A cysteine sits in a loop of the target, just ahead of a strand, and the heavy chain of the starting antibody gathers around it. The target is a DUF5659 domain-containing protein from Bacillaceae, and the sequence used may be a single domain of it.

Target sequence: MSVNNIKNQLKTLCYYNNCEITHTFSKDGHPFLKVCCLKNTKTLQVTFVACQTIEYYEDVTKAASIIEKLINE

Starting antibody Fv: VH: QVQLVQSGAEVKKPGASVKVSCKAFGYTFTDSAIHWVRQAPGQGLEWVGWILIRYGKTNYAQKFQGRVTMTRDTSISTAYMELSRLRSDDTAVYYCARPDEVDIGDMIWGQGTMVTVSS VL: DIQMTQSPSSVSASVGDRVTIACRASESIDNALNWYQQRPGKAPQLLIYAASNLQSGVPSRFSGSGSGTDFTLTINSLQPEDFATYYCQQNIRGKFTFGGGTKLEIK

Folding the sequences together gives this model.
Amino acid sequence: MSVNNIKNQLKTLCYYNNCEITHTFSKDGHPFLKVCCLKNTKTLQVTFVACQTIEYYEDVTKAASIIEKLINE
Amino acid sequence: QVQLVQSGAEVKKPGASVKVSCKAFGYTFTDSAIHWVRQAPGQGLEWVGWILIRYGKTNYAQKFQGRVTMTRDTSISTAYMELSRLRSDDTAVYYCARPDEVDIGDMIWGQGTMVTVSS
Amino acid sequence: DIQMTQSPSSVSASVGDRVTIACRASESIDNALNWYQQRPGKAPQLLIYAASNLQSGVPSRFSGSGSGTDFTLTINSLQPEDFATYYCQQNIRGKFTFGGGTKLEIK
Repeated sequence: MSVNNIKNQLKTLCYYNNCEITHTFSKDGHPFLKVCCLKNTKTLQVTFVACQTIEYYEDVTKAASIIEKLINE
Repeated sequence: QVQLVQSGAEVKKPGASVKVSCKAFGYTFTDSAIHWVRQAPGQGLEWVGWILIRYGKTNYAQKFQGRVTMTRDTSISTAYMELSRLRSDDTAVYYCARPDEVDIGDMIWGQGTMVTVSS
Repeated sequence: DIQMTQSPSSVSASVGDRVTIACRASESIDNALNWYQQRPGKAPQLLIYAASNLQSGVPSRFSGSGSGTDFTLTINSLQPEDFATYYCQQNIRGKFTFGGGTKLEIK
């Protein structure tokens, strides 16, 4: 999955940030991380499915680059 | 039914090592991490680290870096935690736990393994 | 690692009281804070996740607030079953850290 595709998906999450919308990214055919945009913010919350740790990002471009690297490594 | 079953109690001398096992039942073992958390008698909870079962990747609390090793054997759905150079303040109940798949922060806990370090 | 400082370490209160427990992180953890209840001899149980969200099945007398570095658990109208130790716990950036715990004793 390309960085641009990921970036567009993340922008959609923050556009509808008053909704409970979570997007799941897979790695090797398995759910790997989930992303939502916190209500009434531009903050992306990234939750790693297996260990349940969290990362926060304010910058969609930076988040997309990091996600692309993680799911493709 | 999801369940984590741990190995029995251990008594060790200072300087020794201990290896605690945690056998998983009722779910696809590779889908989740296994966390290790300890609790000294009458004390609070202390996170030791986790292992991502599918990949074998580990992350340890800095306090345990260099003394703890977490491994797994996927053929028998078992995770392990080995703590070396034991000292008396390592006396605690050691729990394995897996995150619940549904929501953030909830855990399914093993029954605990008492490790006693004494002269 | 991020340090979690919890206060008070113990509190004694009566049924019906309001109890407030504080938790401070050594650096910002945004909303990545959970509250657990542990009864003697039992595994910890999740009460609050993401700072303020009540876990399913947890009575509404429990509430959480805060973000960044300062967080609070409040128990309104304390009940006898609330006798337990309470822990805050952060889960940001690949690691978990528990606070030192607050032992709640019912008079």

Antibody residues are marked HC (heavy chain) or LC (light chain) and numbered sequentially along each chain. All structures and outcomes here come from computed models of the interface, not from measurements.

At the start, HC A33, H35, W50 and P99 surround that cysteine, target C51, while HC R54 and Y55 reach target H30 and D28. The LC runs along the target strand from Q52 to Y56. Each design is made from and compared with the best one so far, called the reference.

The first design carries LC R93K in CDR-L3, where the arginine lies against target E55 and forms a backbone hydrogen bond with target I54. When the mutation is modeled, the complex is stabilized, and this design becomes the reference. Lysine keeps the backbone bond but gives up the packing on E55, and LC A32 loses its contact with target I54. The contacts do not explain the gain.

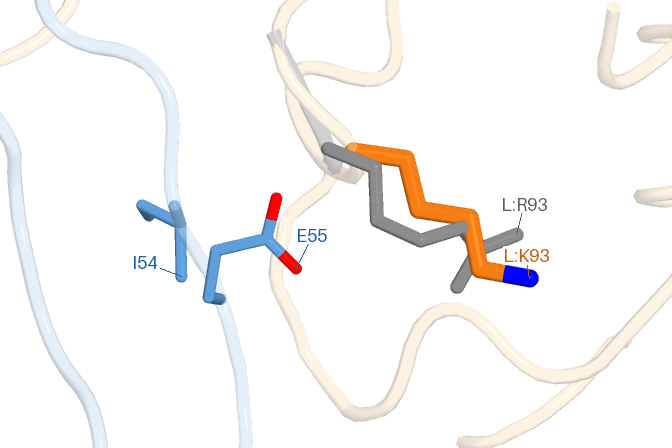
LC R93K beside target I54 and E55, with the old side chain in gray, the new one in orange and target residues in blue. Dashes in these pictures mark polar contacts in a single prediction; a bond that most other predictions lack is treated as absent in the text.

HC A33Y/LC F96L changes both chains. The CDR-H1 alanine touches target C51 and bonds backbone to backbone with target A50, while the CDR-L3 phenylalanine rests on target T53. Compared with the reference, the pair is predicted to reduce affinity sharply. The model cannot place this antibody reliably, so there are no new contacts to read. Tyrosine may crowd the loop, or leucine may cover T53 poorly, but the two effects cannot be separated.

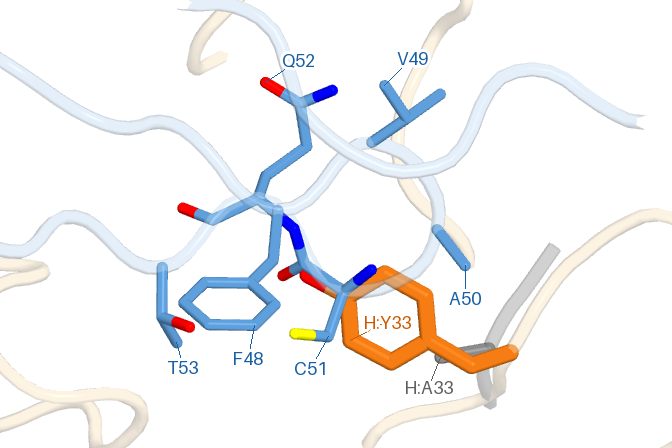
HC A33Y, laid onto the reference's pose, near target F48 through T53.

LC I29R puts a long, charged side chain in CDR-L1, where isoleucine only grazes target Y56. The computed verdict is a loss. Arginine does pack against Y56, and the LC G94 backbone gains a hydrogen bond to target E55, but LC D30 loses its hold on Y56. The new contact may come at the cost of the loop's arrangement.

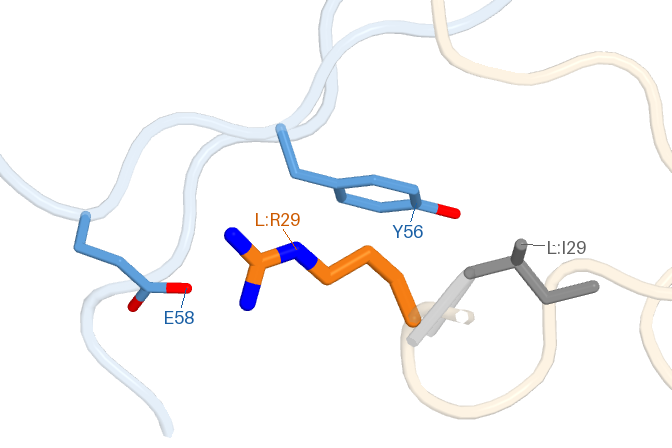
LC I29R with target Y56 and E58.

HC L52D replaces a CDR-H2 leucine that makes glancing contact with target A50 and C51. In the model, the complex is greatly stabilized, and the mutation joins LC R93K in the reference. Aspartate itself hardly reaches A50, but HC A33 now packs against that residue and HC Y55 against target F32. A short polar side chain probably lets these neighbors settle closer, so it pays to look beyond the mutated position.

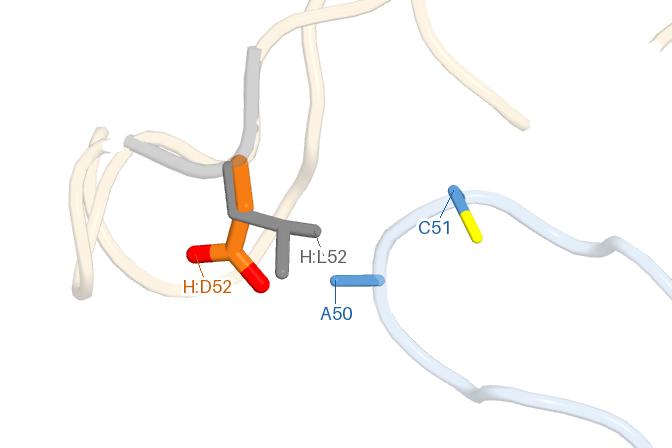
HC L52D next to target A50 and C51.

LC N31G/G94Y alters a CDR-L1 asparagine that brushes target Y56 and a CDR-L3 glycine that skims target T53 and E55. Relative to the reference, it is predicted to weaken binding greatly. Both new residues stay marginal, and the HC G105 backbone gains a hydrogen bond to target Q52. However, packing is lost between HC Y55 and target F32, LC A32 and target Y56, and LC I92 and target I54. Adding or removing a glycine can reshape a loop, and either mutation could be responsible.

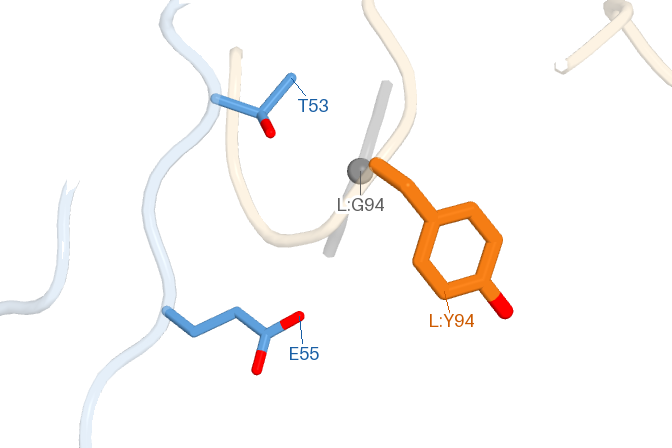
LC G94Y with target T53 and E55.

HC A33G removes the methyl group that sits against target A50 and C51. The predicted verdict is neutral, and the reference keeps alanine. The backbone bond to A50 survives, and HC H35 now packs against C51, perhaps making up for the missing methyl.

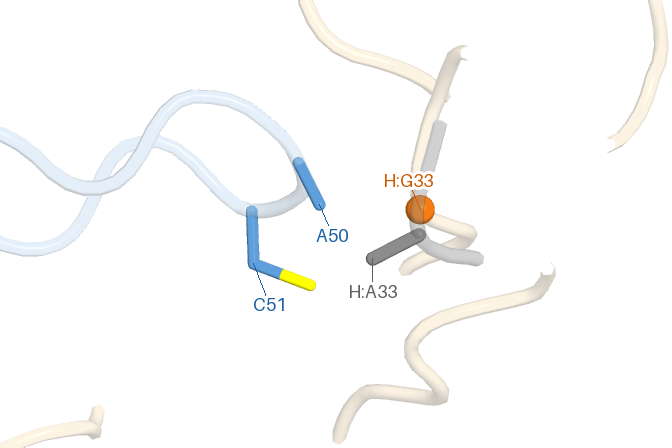
HC A33G beside target A50 and C51.

LC I29V shortens the isoleucine at the fringe of target Y56. When it is modeled, the complex is essentially unaffected, and the mutation is not carried forward. Valine touches Y56 just as lightly, though LC I92 loses its packing on target I54. Taken with the arginine result, this suggests that a compact hydrophobic residue suits the position, perhaps by supporting the loop.

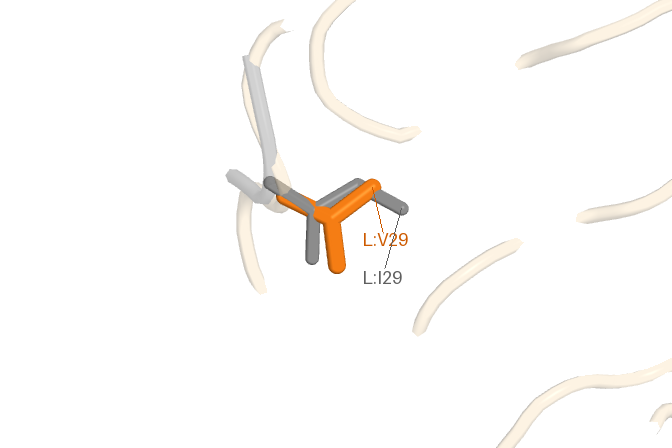
LC I29V, with no target residue near enough to be drawn.

HC R54H changes a CDR-H2 arginine that both lies against target H30 and hydrogen-bonds to it. Against the reference, affinity is predicted to fall. Histidine makes only faint contact with H30, and LC I92 again slips from target I54. The shorter side chain likely lacks the reach to keep the hydrogen bond.

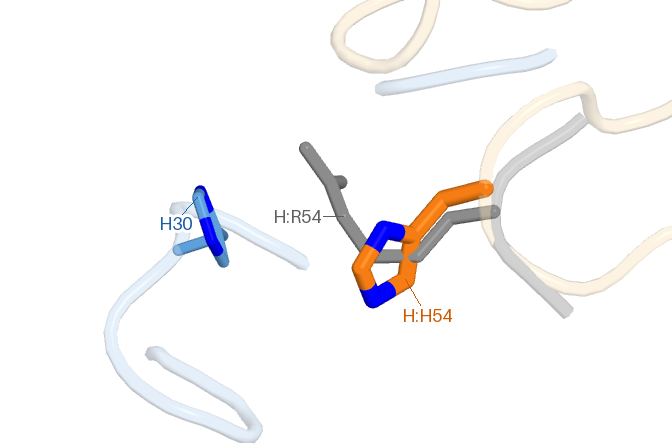
HC R54H with target H30.

LC N91F changes a CDR-L3 asparagine that hydrogen-bonds to the backbone of target Q52, packs against target I54 and pairs with the I54 backbone. The computed verdict is a large loss. Phenylalanine retains both I54 interactions, but the Q52 bond disappears, as does the packing of LC A32 on target Y56. A new bond from the LC G94 backbone to target E55 apparently cannot compensate. The strand's backbone probably needs a polar partner here, which a phenyl ring cannot supply.

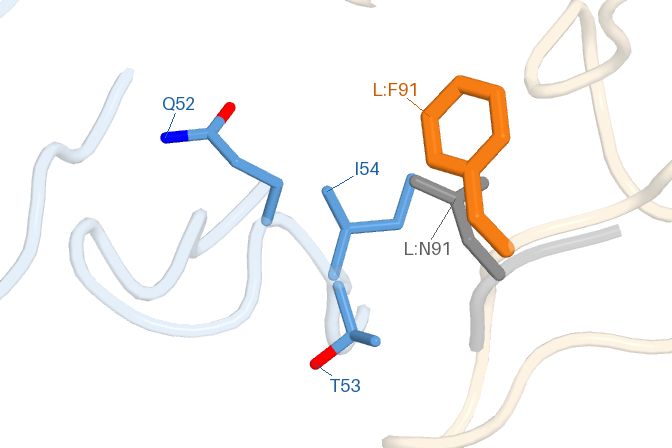
LC N91F along target Q52, T53 and I54.

HC W50Y/D52M makes two changes in CDR-H2, where tryptophan presses on target C51 and aspartate lightly meets target A50. Modeling the pair destabilizes the complex. Tyrosine still covers C51, joined by HC H35, while methionine only grazes target F32 and A50. The contacts that arrived with aspartate, HC A33 on A50 and HC Y55 on F32, are gone. That points toward the methionine, though a cost from the tyrosine cannot be excluded.

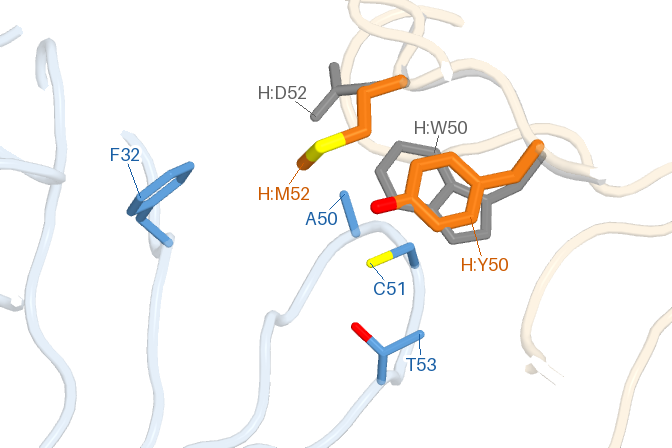
HC W50Y/D52M among target F32, A50, C51 and T53.

HC S32G strips the side chain from a CDR-H1 serine at the edge of target A50. It is predicted to preserve affinity, and the reference stays as it is. Glycine keeps the same slight contact, while HC P99 loses its packing on target C51. The serine side chain seems to contribute little.

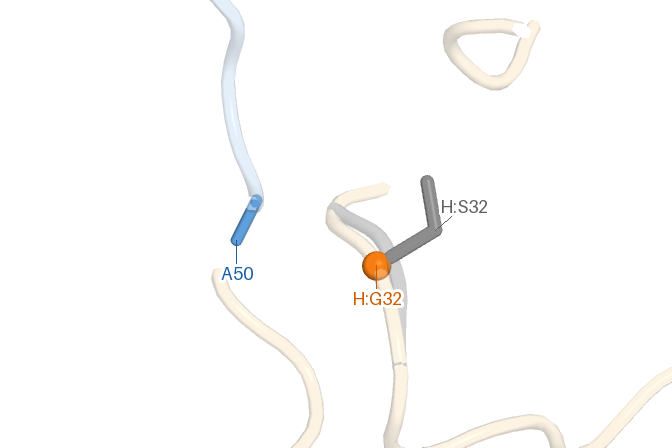
HC S32G near target A50.

HC D52G removes the aspartate side chain that just reaches target A50. The verdict from the model is a loss. Glycine has no consistent contact with the target, and once more HC A33 loses its packing on A50 and HC Y55 on target F32. Simply making room is therefore unlikely to be enough. Aspartate's shape or charge may help organize the neighboring loops in a way that leucine, methionine and glycine do not.

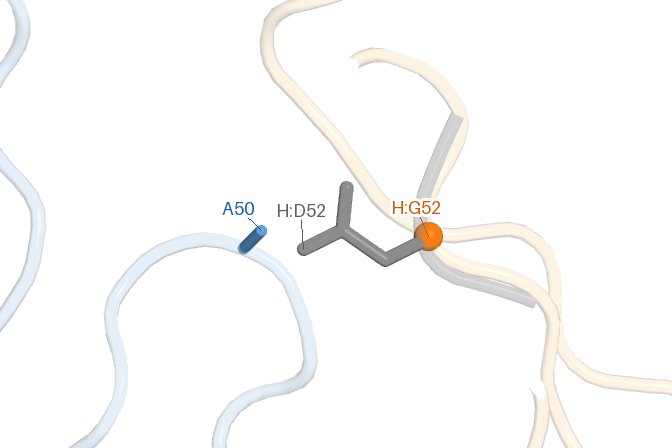
HC D52G near target A50.

LC K93D reverses the charge of a residue whose contact is a backbone bond with target I54. Once modeled, the complex is less stable. That bond persists and the other contacts are unchanged, so they offer no explanation. Repulsion from nearby target E55 is plausible, although charge alone cannot say why lysine outperforms arginine.

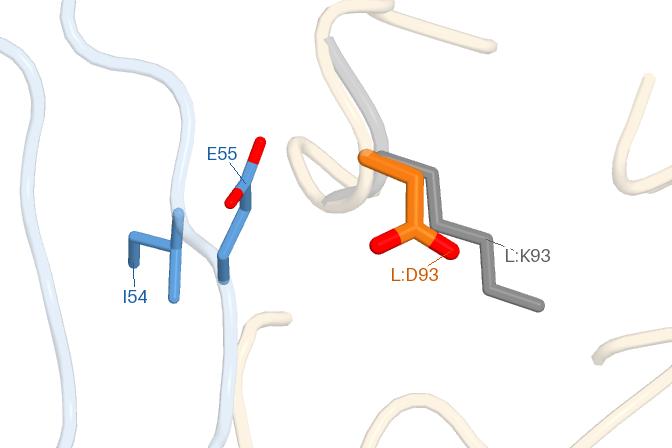
LC K93D with target I54 and E55.

LC G94A adds a methyl group to the glycine that skims target T53 and E55. Compared with the reference, it is expected to reduce affinity. Alanine gains no firmer contact, and across the interface HC Y55 loses its packing on target F32. CDR-L3 may rely on glycine's backbone freedom, which would also fit the result of the design containing LC G94Y.

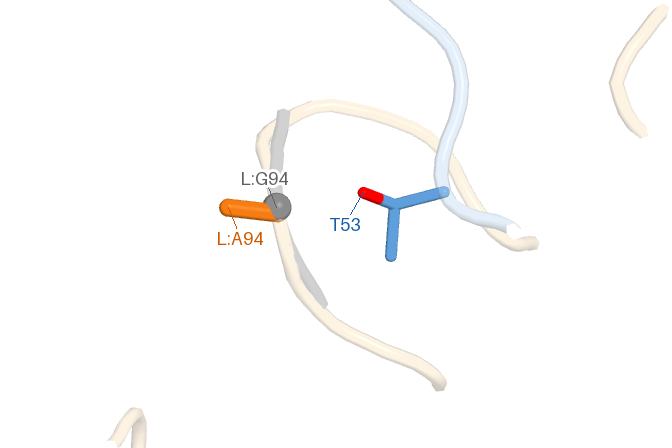
LC G94A beside target T53.

HC I104T/LC D30W changes a CDR-H3 isoleucine that has no lasting target contact and a CDR-L1 aspartate that leans on target Y56. The predicted verdict is a gain, and both mutations enter the reference. Threonine likewise makes no regular contact, whereas tryptophan spans target L38, T43 and Y56. Its broad ring is a plausible source of the improvement, but neither mutation is tested alone.

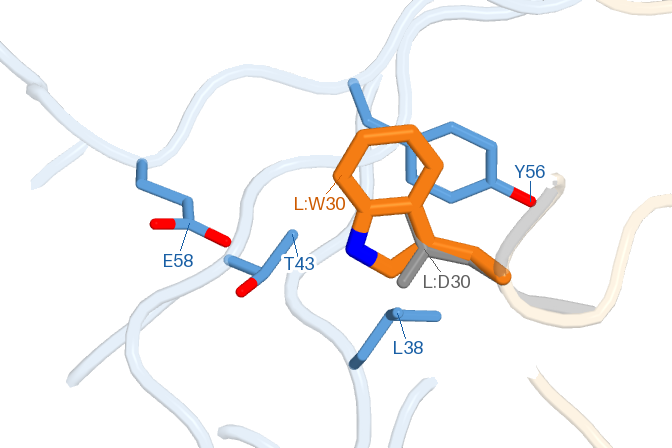
LC D30W with target L38, T43, Y56 and E58.

The best design overall combines HC L52D/I104T with LC D30W/R93K. It is predicted to bind far better than the start, and its interface is modeled with confidence.

Final antibody Fv: VH: QVQLVQSGAEVKKPGASVKVSCKAFGYTFTDSAIHWVRQAPGQGLEWVGWIDIRYGKTNYAQKFQGRVTMTRDTSISTAYMELSRLRSDDTAVYYCARPDEVDTGDMIWGQGTMVTVSS VL: DIQMTQSPSSVSASVGDRVTIACRASESIWNALNWYQQRPGKAPQLLIYAASNLQSGVPSRFSGSGSGTDFTLTINSLQPEDFATYYCQQNIKGKFTFGGGTKLEIK

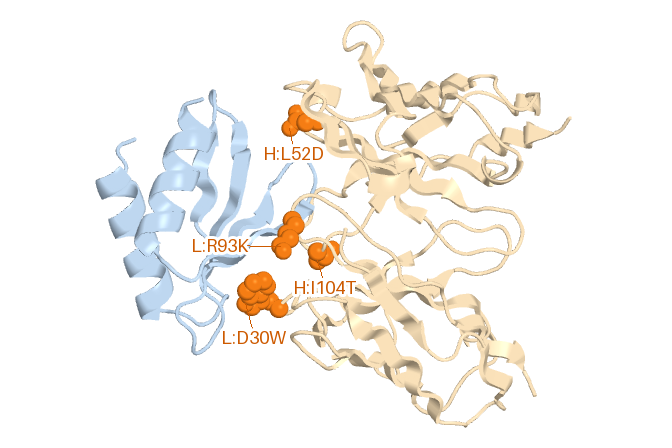
The whole final complex, with the target in pale blue, the antibody in pale orange and the side chains that differ from the start as orange spheres.

The predictions favor a binder that holds both the target's C51 loop and the strand that follows it. Around the loop, that means a small residue at HC 33 for the backbone bond to target A50, with HC H35, W50 and P99 enclosing C51. Aspartate is preferred at HC 52, the long HC R54 reaches target H30, and aromatic HC Y55 engages target K27, D28 and F32. In the final model, HC D103 also forms a salt bridge with target K34.

Along the strand, the models favor polar LC N91 for the target Q52 backbone, lysine at LC 93, glycine at LC 94 and a compact hydrophobic residue at LC 29. LC F96 covers target T53, while LC N31, A32 and I92 gather around target Y56. They are joined by tryptophan at LC 30, favored in combination with HC T104.

The predictions argue against shortening HC R54, giving up HC D52, or placing arginine at LC 29, phenylalanine at LC 91, aspartate at LC 93 or even a small side chain at LC 94. Bulk at HC 33 is also suspect, though that evidence comes only from a paired mutation.